# Shaping a minibinder against an MmcQ-like protein

The target is an MmcQ-like protein, or possibly one domain of it. Its site is built mainly from strands and loops, where aromatic and methionine side chains lie among lysines and aspartates. The structures and binding effects described here are all model predictions, and none is an experimental finding.

Target sequence: MNLETYYEYCLSKKGASEHFPFDEDTLVFKVGGKMFALSSLLQWEKNEPSVNLKCDPERAQELRAEYDDIKPGFHMSKVHWNTIALNGSLSNTLIKELIDHSYELVFKSLTKKIQNEIIELEN

Starting binder, 64 residues: QHILTAKELFILIMDYMGDNNASQELIKEMEDLHQEVKDDSPEEVRRRAAIFMKKVNAAIRAQQ

Folding the sequences together gives this model.
């Protein structure tokens, strides 16, 4: 998956926004003020792209056992986050499903008020 | 013992603050603190982060 496809897909999620909270190289996507995706633009430039995505702990263990390109979260909670290599054998379909899973987990953790505000957004 | 960079530490703090529904204003304070300390010694970074985390935990308890 290339950077443009990743960027556009994360932004396509309802209420998603891009942020650079730490430096110009750390791209973060948020929904309702919470992170659901984090990656390094420098790693994209090196052709070593990876993304940190939130995951249900049980599913995260299963994914790590099945795919060499899925590892415990780097610089994040290893219980709740995976690091996913985007230059390996993983299909774009699977990567998009993992982005969706991260987004849904974070969205469901928002208060009902914030969830409703996001649902009511147009476009 | 592994020593976190300032960025690595503040990524963990942001995730914790999100999980505990910290206000966006407090998250902005966290981001400003990171910019203030990013070039400081690891000891100073941890000291400033620990002080900030007391504020964060107090704010989270007040939401309960």
């Amino acid at each position: 998956m290339n950077l443009e496809t990743y960027y556009e897909y994360c932004l396509s999620k309802k209420g998603a926004s891009e942020h650079f909270p730490f430096d110009e190289d750390t791209l973060v996507f948020k929904v309702g003020g919470k992170m659901f995706a984090l990656s390094s633009l420098l790693q994209w430039e090196k052709n070593e792209p990876s993304v940190n995505l939130k995951c249900d702990p049980e599913r995260a263990q299963e994914l790590r056992a099945e795919y060499d390109d899925i590892k415990p979260g780097f610089h994040m909670s290893k219980v709740h986050w995976n690091t996913i290599a985007l230059n390996g054998s993983l299909s774009n379909t699977l990567i998009k499903e993992l982005i969706d899973h991260s987004y849904e987990l974070v969205f469901k953790s928002l208060t009902k008020k914030i969830q409703n505000e996001i649902i009511e957004l147009e476009n | 013992q592994h020593i976190l960079t300032a960025k690595e530490l503040f990524i963990l703090i942001m995730d914790y603050m999100g999980d505990n529904n910290a206000s966006q204003e407090l998250i902005k304070e966290m981001e400003d603190l990171h910019q203030e300390v990013k070039d400081d010694s690891p000891e100073e970074v941890r000291r400033r982060a620990a002080i900030f985390m007391k504020k964060v935990n107090a704010a989270i308890r007040a939401q309960q």

Helix 1 of the binder makes most of the starting contacts. Its Lys7, Phe10, Ile11 and Met14 gather around the target's Phe22, while its Asp15 and Asp19 meet the target's Trp81 and Lys54, respectively. Helix 2 also leans on the loop carrying the target's Pro21 and Phe22. In each round, a script makes one or more substitutions in the best design so far, which we call the template.

## Helix 2 and the target's Phe22 loop

Round 1 puts phenylalanine in place of the binder's Glu31, and predicted affinity shows no real departure from the template. The glutamate rests against the target's Pro21, whereas the phenylalanine lies against the target's Phe22. The binder also settles into a different pose, so the comparison involves more than one side chain exchanged for another. The starting design remains the template.

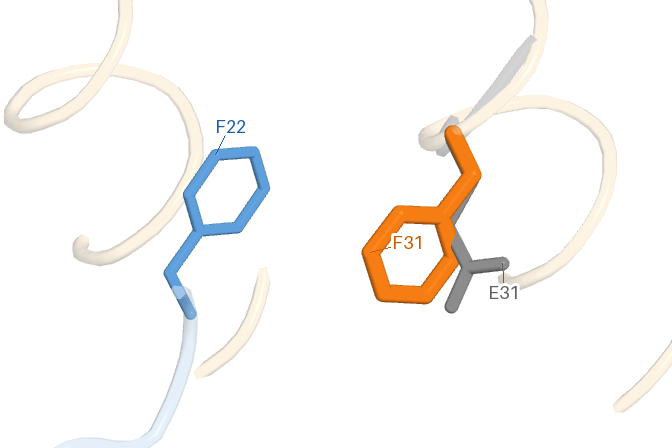
Phenylalanine (orange) in place of binder Glu31 (gray) near target Phe22 (blue), with the old binder superimposed on the new pose. Dashes in these pictures mark polar contacts in a single prediction; some don't hold up in repeat predictions, and the text doesn't count them.

In round 2, the variant with proline in place of the binder's Gln24 is predicted to bind more loosely than the template. The glutamine only grazes the target's Gly33, and the proline finds no lasting partner. Elsewhere, the binder's His34 gains a hydrogen bond to the backbone of the target's Phe22. Proline restricts the backbone and lacks an amide hydrogen, so the cost may lie in the shape of helix 2. Gln24 stays.

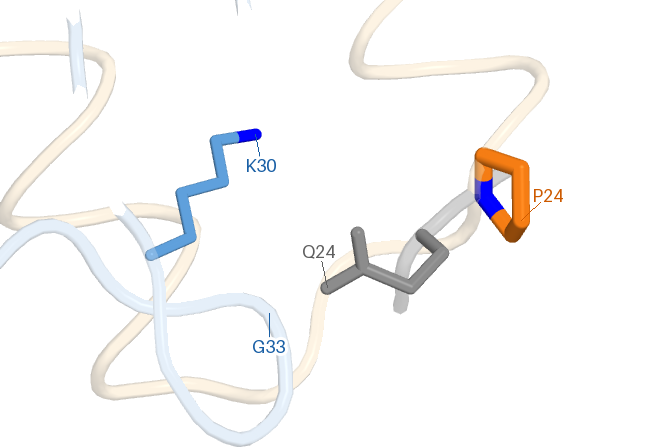
Proline in place of binder Gln24, with target Lys30 and Gly33.

If we introduce tyrosine in place of the binder's His34, as round 3 does, we see tighter predicted binding. Both rings sit against the target's Phe22, but the larger tyrosine plausibly covers it better. Over on helix 1, the binder's Asp15 gains contact with the target's Met35, and the binder's Gly18 loses its backbone hydrogen bond to the target's Lys34. Tyr34 is carried into the template.

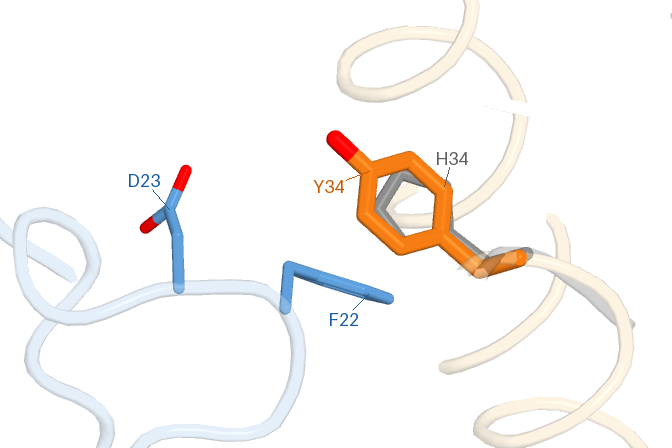
Tyrosine in place of binder His34, with target Phe22 and Asp23.

Round 4 returns to phenylalanine in place of the binder's Glu31, now alongside Tyr34, and with it present the binder's hold is expected to loosen sharply. The ring keeps the glutamate's contact with the target's Pro21 and also reaches Phe22, which the binder's Met30 no longer touches. The binder's Leu12 shifts from the target's His75 to Phe74. Perhaps the new ring crowds a loop already covered by tyrosine. The substitution is dropped, and it shows how a change tolerated in one background can be costly in another.

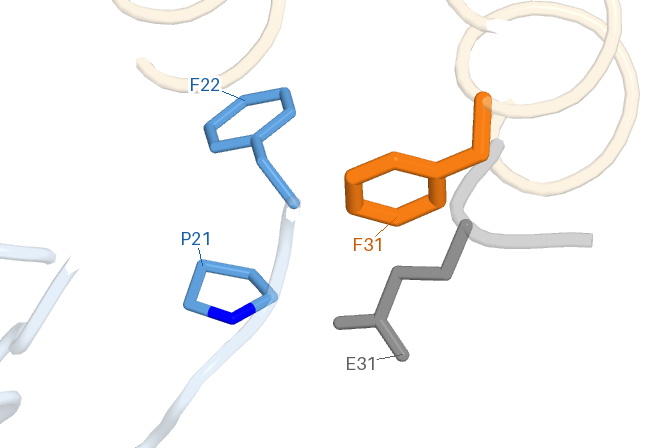
Phenylalanine in place of binder Glu31, with target Pro21 and Phe22.

## The flanking loops and the binder's outer surface

Round 5 places histidine at the binder's Glu8, in helix 1, and predicted affinity stays level with the template. The glutamate just brushes the target's Phe74, while the histidine lies against the target's His75 and hydrogen-bonds to it. A new bond at an exposed edge may merely repay the loss of bonds to water. The template is unchanged.

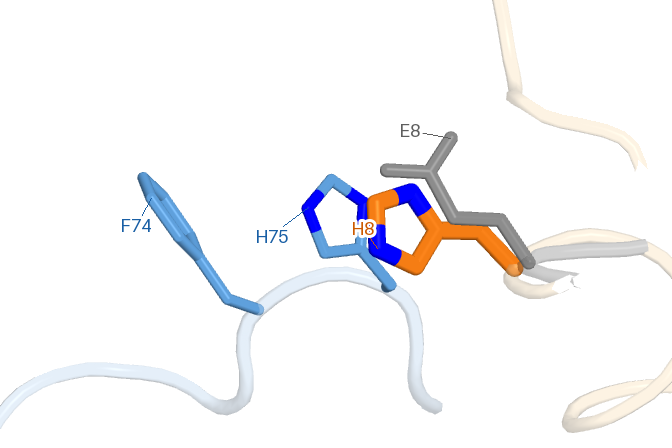
Histidine in place of binder Glu8, with target Phe74 and His75.

The round 6 variant, with aspartate in place of the binder's Glu31, is modelled as far looser than the template. Aspartate keeps the charge and still touches the target's Pro21, although the binder's Leu12 loses its packing against the target's His75. Side-chain reach or aspartate's weaker preference for helices could matter, but the contacts do not explain so large a drop. Glu31 is retained.

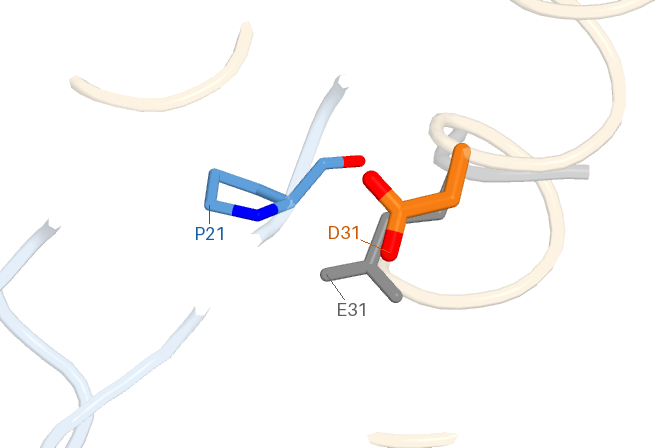
Aspartate in place of binder Glu31, with target Pro21.

If we put serine in place of the binder's Leu12, in round 7, predicted binding is steady. The leucine lies against the target's His75, which the small serine scarcely reaches, and the binder's Asp15 slips away from the target's Met35. Hydrophobic bulk at this spot on helix 1 seems to contribute little. With no gain, the template stays as it is.

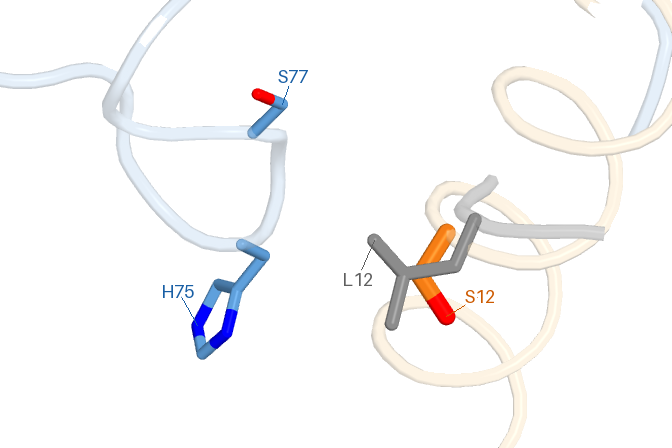
Serine in place of binder Leu12, with target His75 and Ser77.

With arginine in place of the binder's Gln63, in round 8, the hold on the target is expected to stay about the same. This position lies at the end of helix 3, and neither side chain makes a persistent contact with the target, so the added charge presumably has nothing to act on. The arginine is not adopted.

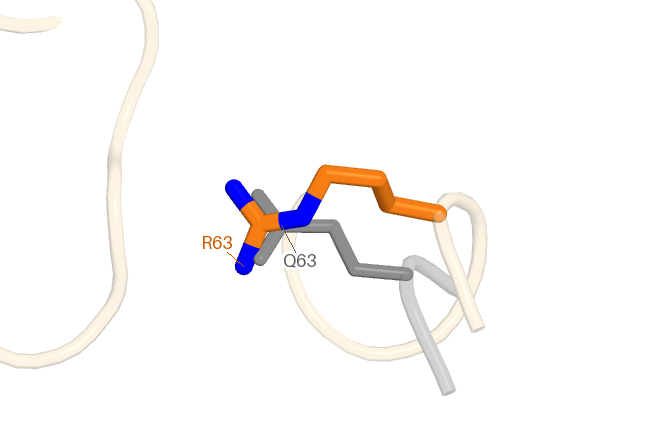
Arginine in place of binder Gln63, with no target residue near enough to be drawn.

Round 9 tries leucine in place of the binder's Tyr34, and predicted affinity declines from the template. Leucine still meets the target's Phe22, but the binder's Met30 loses that ring and its Asp15 loses the target's Met35. The backbone hydrogen bond from the binder's Gly18 to the target's Lys34 returns. Since both histidine and leucine fall short of tyrosine, a broad aromatic face appears to suit this position. Tyr34 stays.

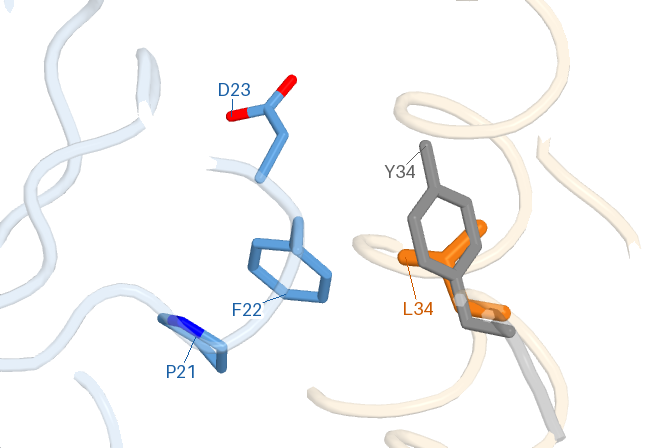
Leucine in place of binder Tyr34, with target Pro21, Phe22 and Asp23.

## The binding face of helix 1

In round 10, the variant with glutamate in place of the binder's Gly18 is predicted to bind more tightly than the template. Glycine makes only glancing contact with the target's Lys34. Glutamate lies along that lysine, makes a backbone hydrogen bond to it, forms a salt bridge with the target's Lys30 and hydrogen-bonds to the backbone of the target's Met35. A carboxylate is a natural partner for lysines and a backbone amide, which probably accounts for the gain.

The rest of the helix adjusts too. The binder's Asp15 pairs with the target's Lys54, and the binder's Ile11 and Leu12 reach the target's Phe74, with Leu12 leaving the target's His75. Glu18 joins Tyr34 in the template.

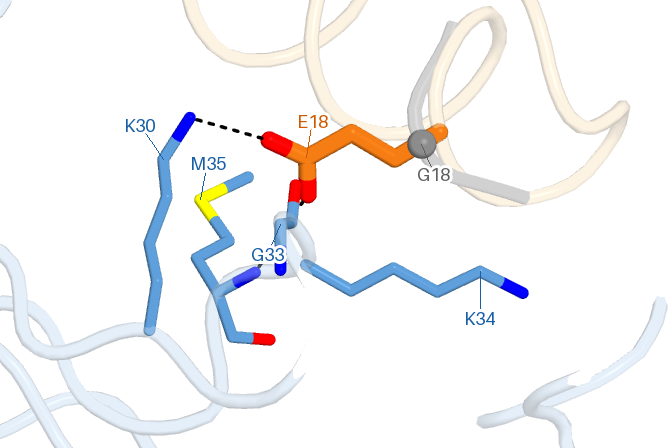
Glutamate in place of binder Gly18, with target Lys30, Gly33, Lys34 and Met35.

If we introduce leucine in place of the binder's Met14, in round 11, we see much looser predicted binding. Either side chain touches the target's Pro21, Phe22 and Met35, but the surroundings change. The target's Lys34 loses its hydrogen bonds with the binder's Glu18 and Asn21, and the binder's Glu31 comes off the target's Pro21. A new contact between the binder's Tyr16 and the target's Met76 does not compensate. Slender, flexible methionine may let the helix seat in a way that branched leucine cannot. Met14 is kept.

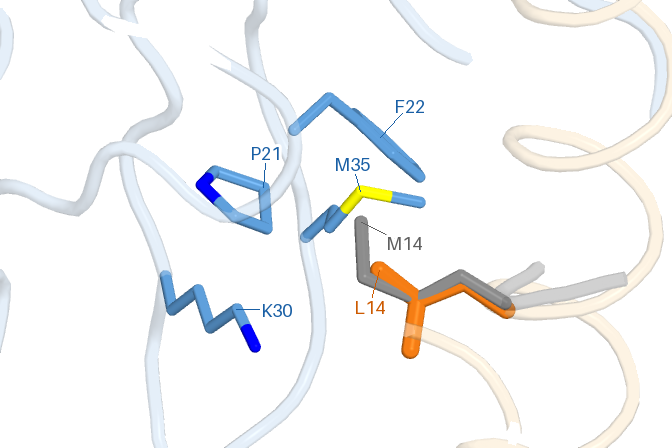
Leucine in place of binder Met14, with target Pro21, Phe22, Lys30 and Met35.

Round 12 combines histidine in place of the binder's Glu8 with serine in place of its Leu12, and with both present the hold is predicted to tighten. Glu8 has no stable partner in this template, whereas His8 nestles against the target's Phe74 and His75 and hydrogen-bonds to the latter. Ser12 gives up the leucine's packing on the target's Phe74 and Met76 and only skims His75. The binder's Ile11 moves from the target's Phe74 to His75 and Met76, and the binder's Asp15 trades its salt bridge with the target's Lys54 for a hydrogen bond to the backbone of the target's Ser77.

The smaller serine may make room for this loop to settle against the histidine. Each substitution was neutral alone, but that was before Glu18 arrived, so we cannot separate cooperation between them from the change of background. Both are carried forward.

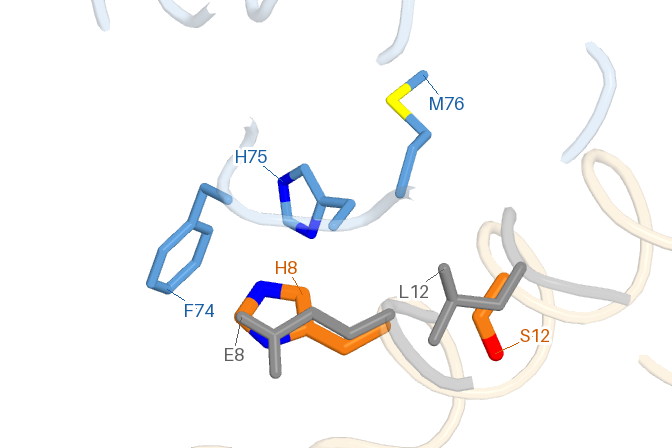
Histidine and serine in place of binder Glu8 and Leu12, with target Phe74, His75 and Met76.

## Around the target's lysines and Trp81

Round 13 puts valine in place of the binder's Glu18 and tryptophan in place of its Asp19, and predicted affinity falls far below the template. Valine loses the glutamate's interactions with the target's Lys30 and Lys34 and hardly reaches Met35. Tryptophan rests on the target's His80, giving up the aspartate's salt bridge with Lys54. The binder's His8 and Asp15 also lose some packing, though its Ser12 gains a hydrogen bond to the backbone of the target's His75. Removing acids from a lysine-rich surface is the likely cost, but the share of each is unknown. Neither substitution is kept.

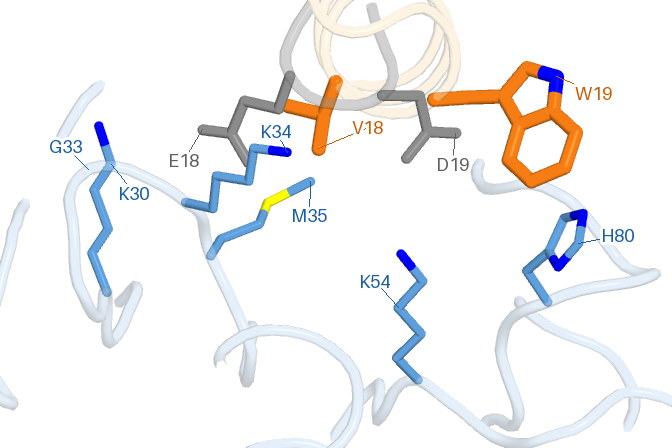
Valine and tryptophan in place of binder Glu18 and Asp19, with target Lys30, Lys34, Met35, Lys54 and His80.

The round 14 variant, with arginine in place of the binder's Phe10 and valine in place of its Glu18, is computed to be far looser than the template. No reliable pose emerges, so we can reason only from what is removed: an aromatic partner for the target's Phe22 and the glutamate's bonds to the target's Lys30, Lys34 and Met35. Either loss could be responsible, and the template stands.

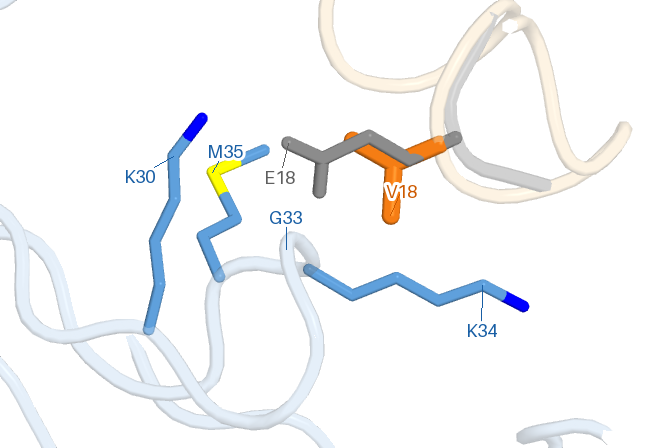
Valine in place of binder Glu18, with the variant superimposed on the earlier pose beside target Lys30, Gly33, Lys34 and Met35.

If we introduce only lysine in place of the binder's Glu18, in round 15, predicted binding is much looser. Again the binder cannot be placed with confidence, so its new contacts are unknown. A positive side chain would forfeit the salt bridge and probably repel the target's Lys30 and Lys34, which fits the preference for glutamate over glycine here. Glu18 remains.

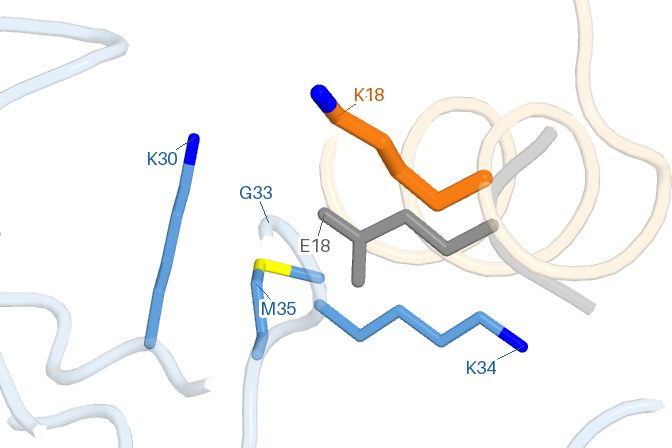
Lysine in place of binder Glu18, with target Lys30, Gly33, Lys34 and Met35.

With aspartate in place of the binder's Asn21 and tyrosine in place of its Glu31, in round 16, the hold is expected to loosen greatly. In the loop after helix 1, the aspartate turns a hydrogen bond with the target's Lys34 into a salt bridge. The tyrosine keeps contact with the target's Pro21, adds Phe22 and hydrogen-bonds to Lys30. Yet the binder's His8, Ile11 and Met14 lose the target's Phe74, His75 and Pro21, respectively, suggesting that helix 1 sits less well. Earlier rounds cast suspicion on position 31, but this pair does not isolate it. Both are discarded.

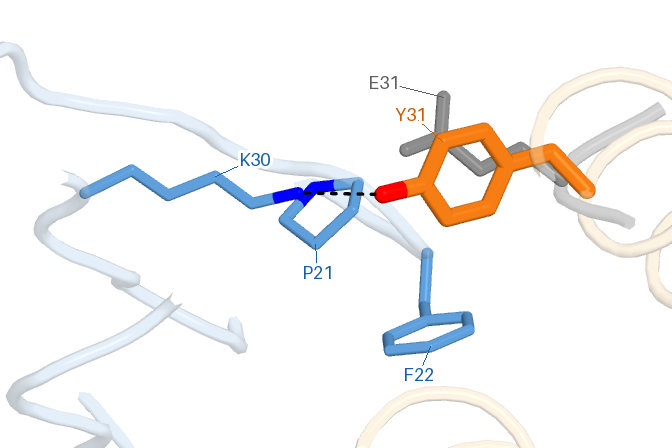
Tyrosine in place of binder Glu31, with target Pro21, Phe22 and Lys30.

Round 17 brings tyrosine in place of the binder's Asp15 and glutamate in place of its Ile27, and predicted affinity declines steeply from the template. The tyrosine keeps the packing on the target's Met35, Met76 and Trp81 and adds Leu38, but exchanges hydrogen bonds to the target's Ser77 and Trp81 for one to Asn52. On helix 2, the glutamate forms a salt bridge with the target's Lys30, which the isoleucine only brushes. The binder's Glu18 gains packing on the target's Met35, and its Asp19 hydrogen-bonds to the target's Trp81.

Meanwhile, the binder's Ile11 loses the target's Leu38, His75 and Met76. The bulky tyrosine may be displacing it, although the two substitutions cannot be judged separately. Neither is adopted.

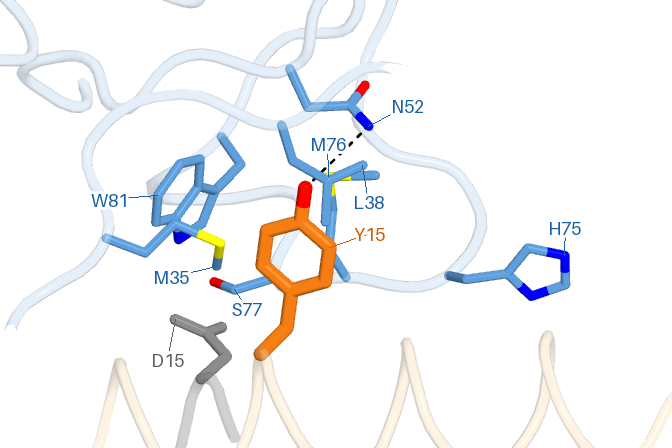
Tyrosine in place of binder Asp15, with target Met35, Leu38, Asn52, Met76, Ser77 and Trp81.

## The whole interface

The best design is the template from round 12, carrying His8, Ser12, Glu18 and Tyr34. It is predicted to bind far better than the starting design, and its interface is modelled with confidence.

Final sequence: QHILTAKHLFISIMDYMEDNNASQELIKEMEDLYQEVKDDSPEEVRRRAAIFMKKVNAAIRAQQ

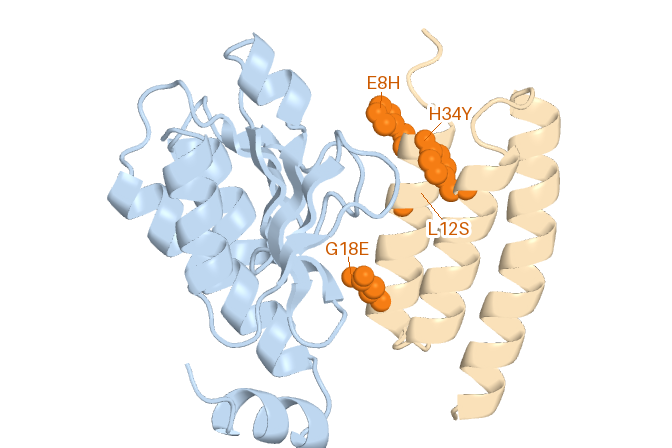
The final complex, with the target in pale blue, the binder in pale orange and the side chains that differ from the start as orange spheres.

The predictions favor a binder that surrounds the target's Phe22 with nonpolar surface, using Phe10, Ile11, a flexible methionine at 14, Met30 and a broad aromatic ring at 34. Beside this core, they favor glutamate at binder position 18, facing the target's Lys30, Lys34 and Met35 backbone. In that setting, histidine at 8 together with a small serine at 12 suits the target's His75 loop. The modelled interface also pairs the binder's Lys7 with the target's Asp23 and Asp25, and the binder's Asp15 and Asp19 with the target's Trp81 and Lys54, though no round isolates their contributions.

The predictions argue against a positive charge at binder position 18, leucine at 14 or 34, proline at 24, and replacing Glu31 once Tyr34 is present. Extra contacts from a bulky side chain deserve caution when existing ones disappear, since the favored designs keep helix 1 seated along the site and its acids paired with the target's lysines.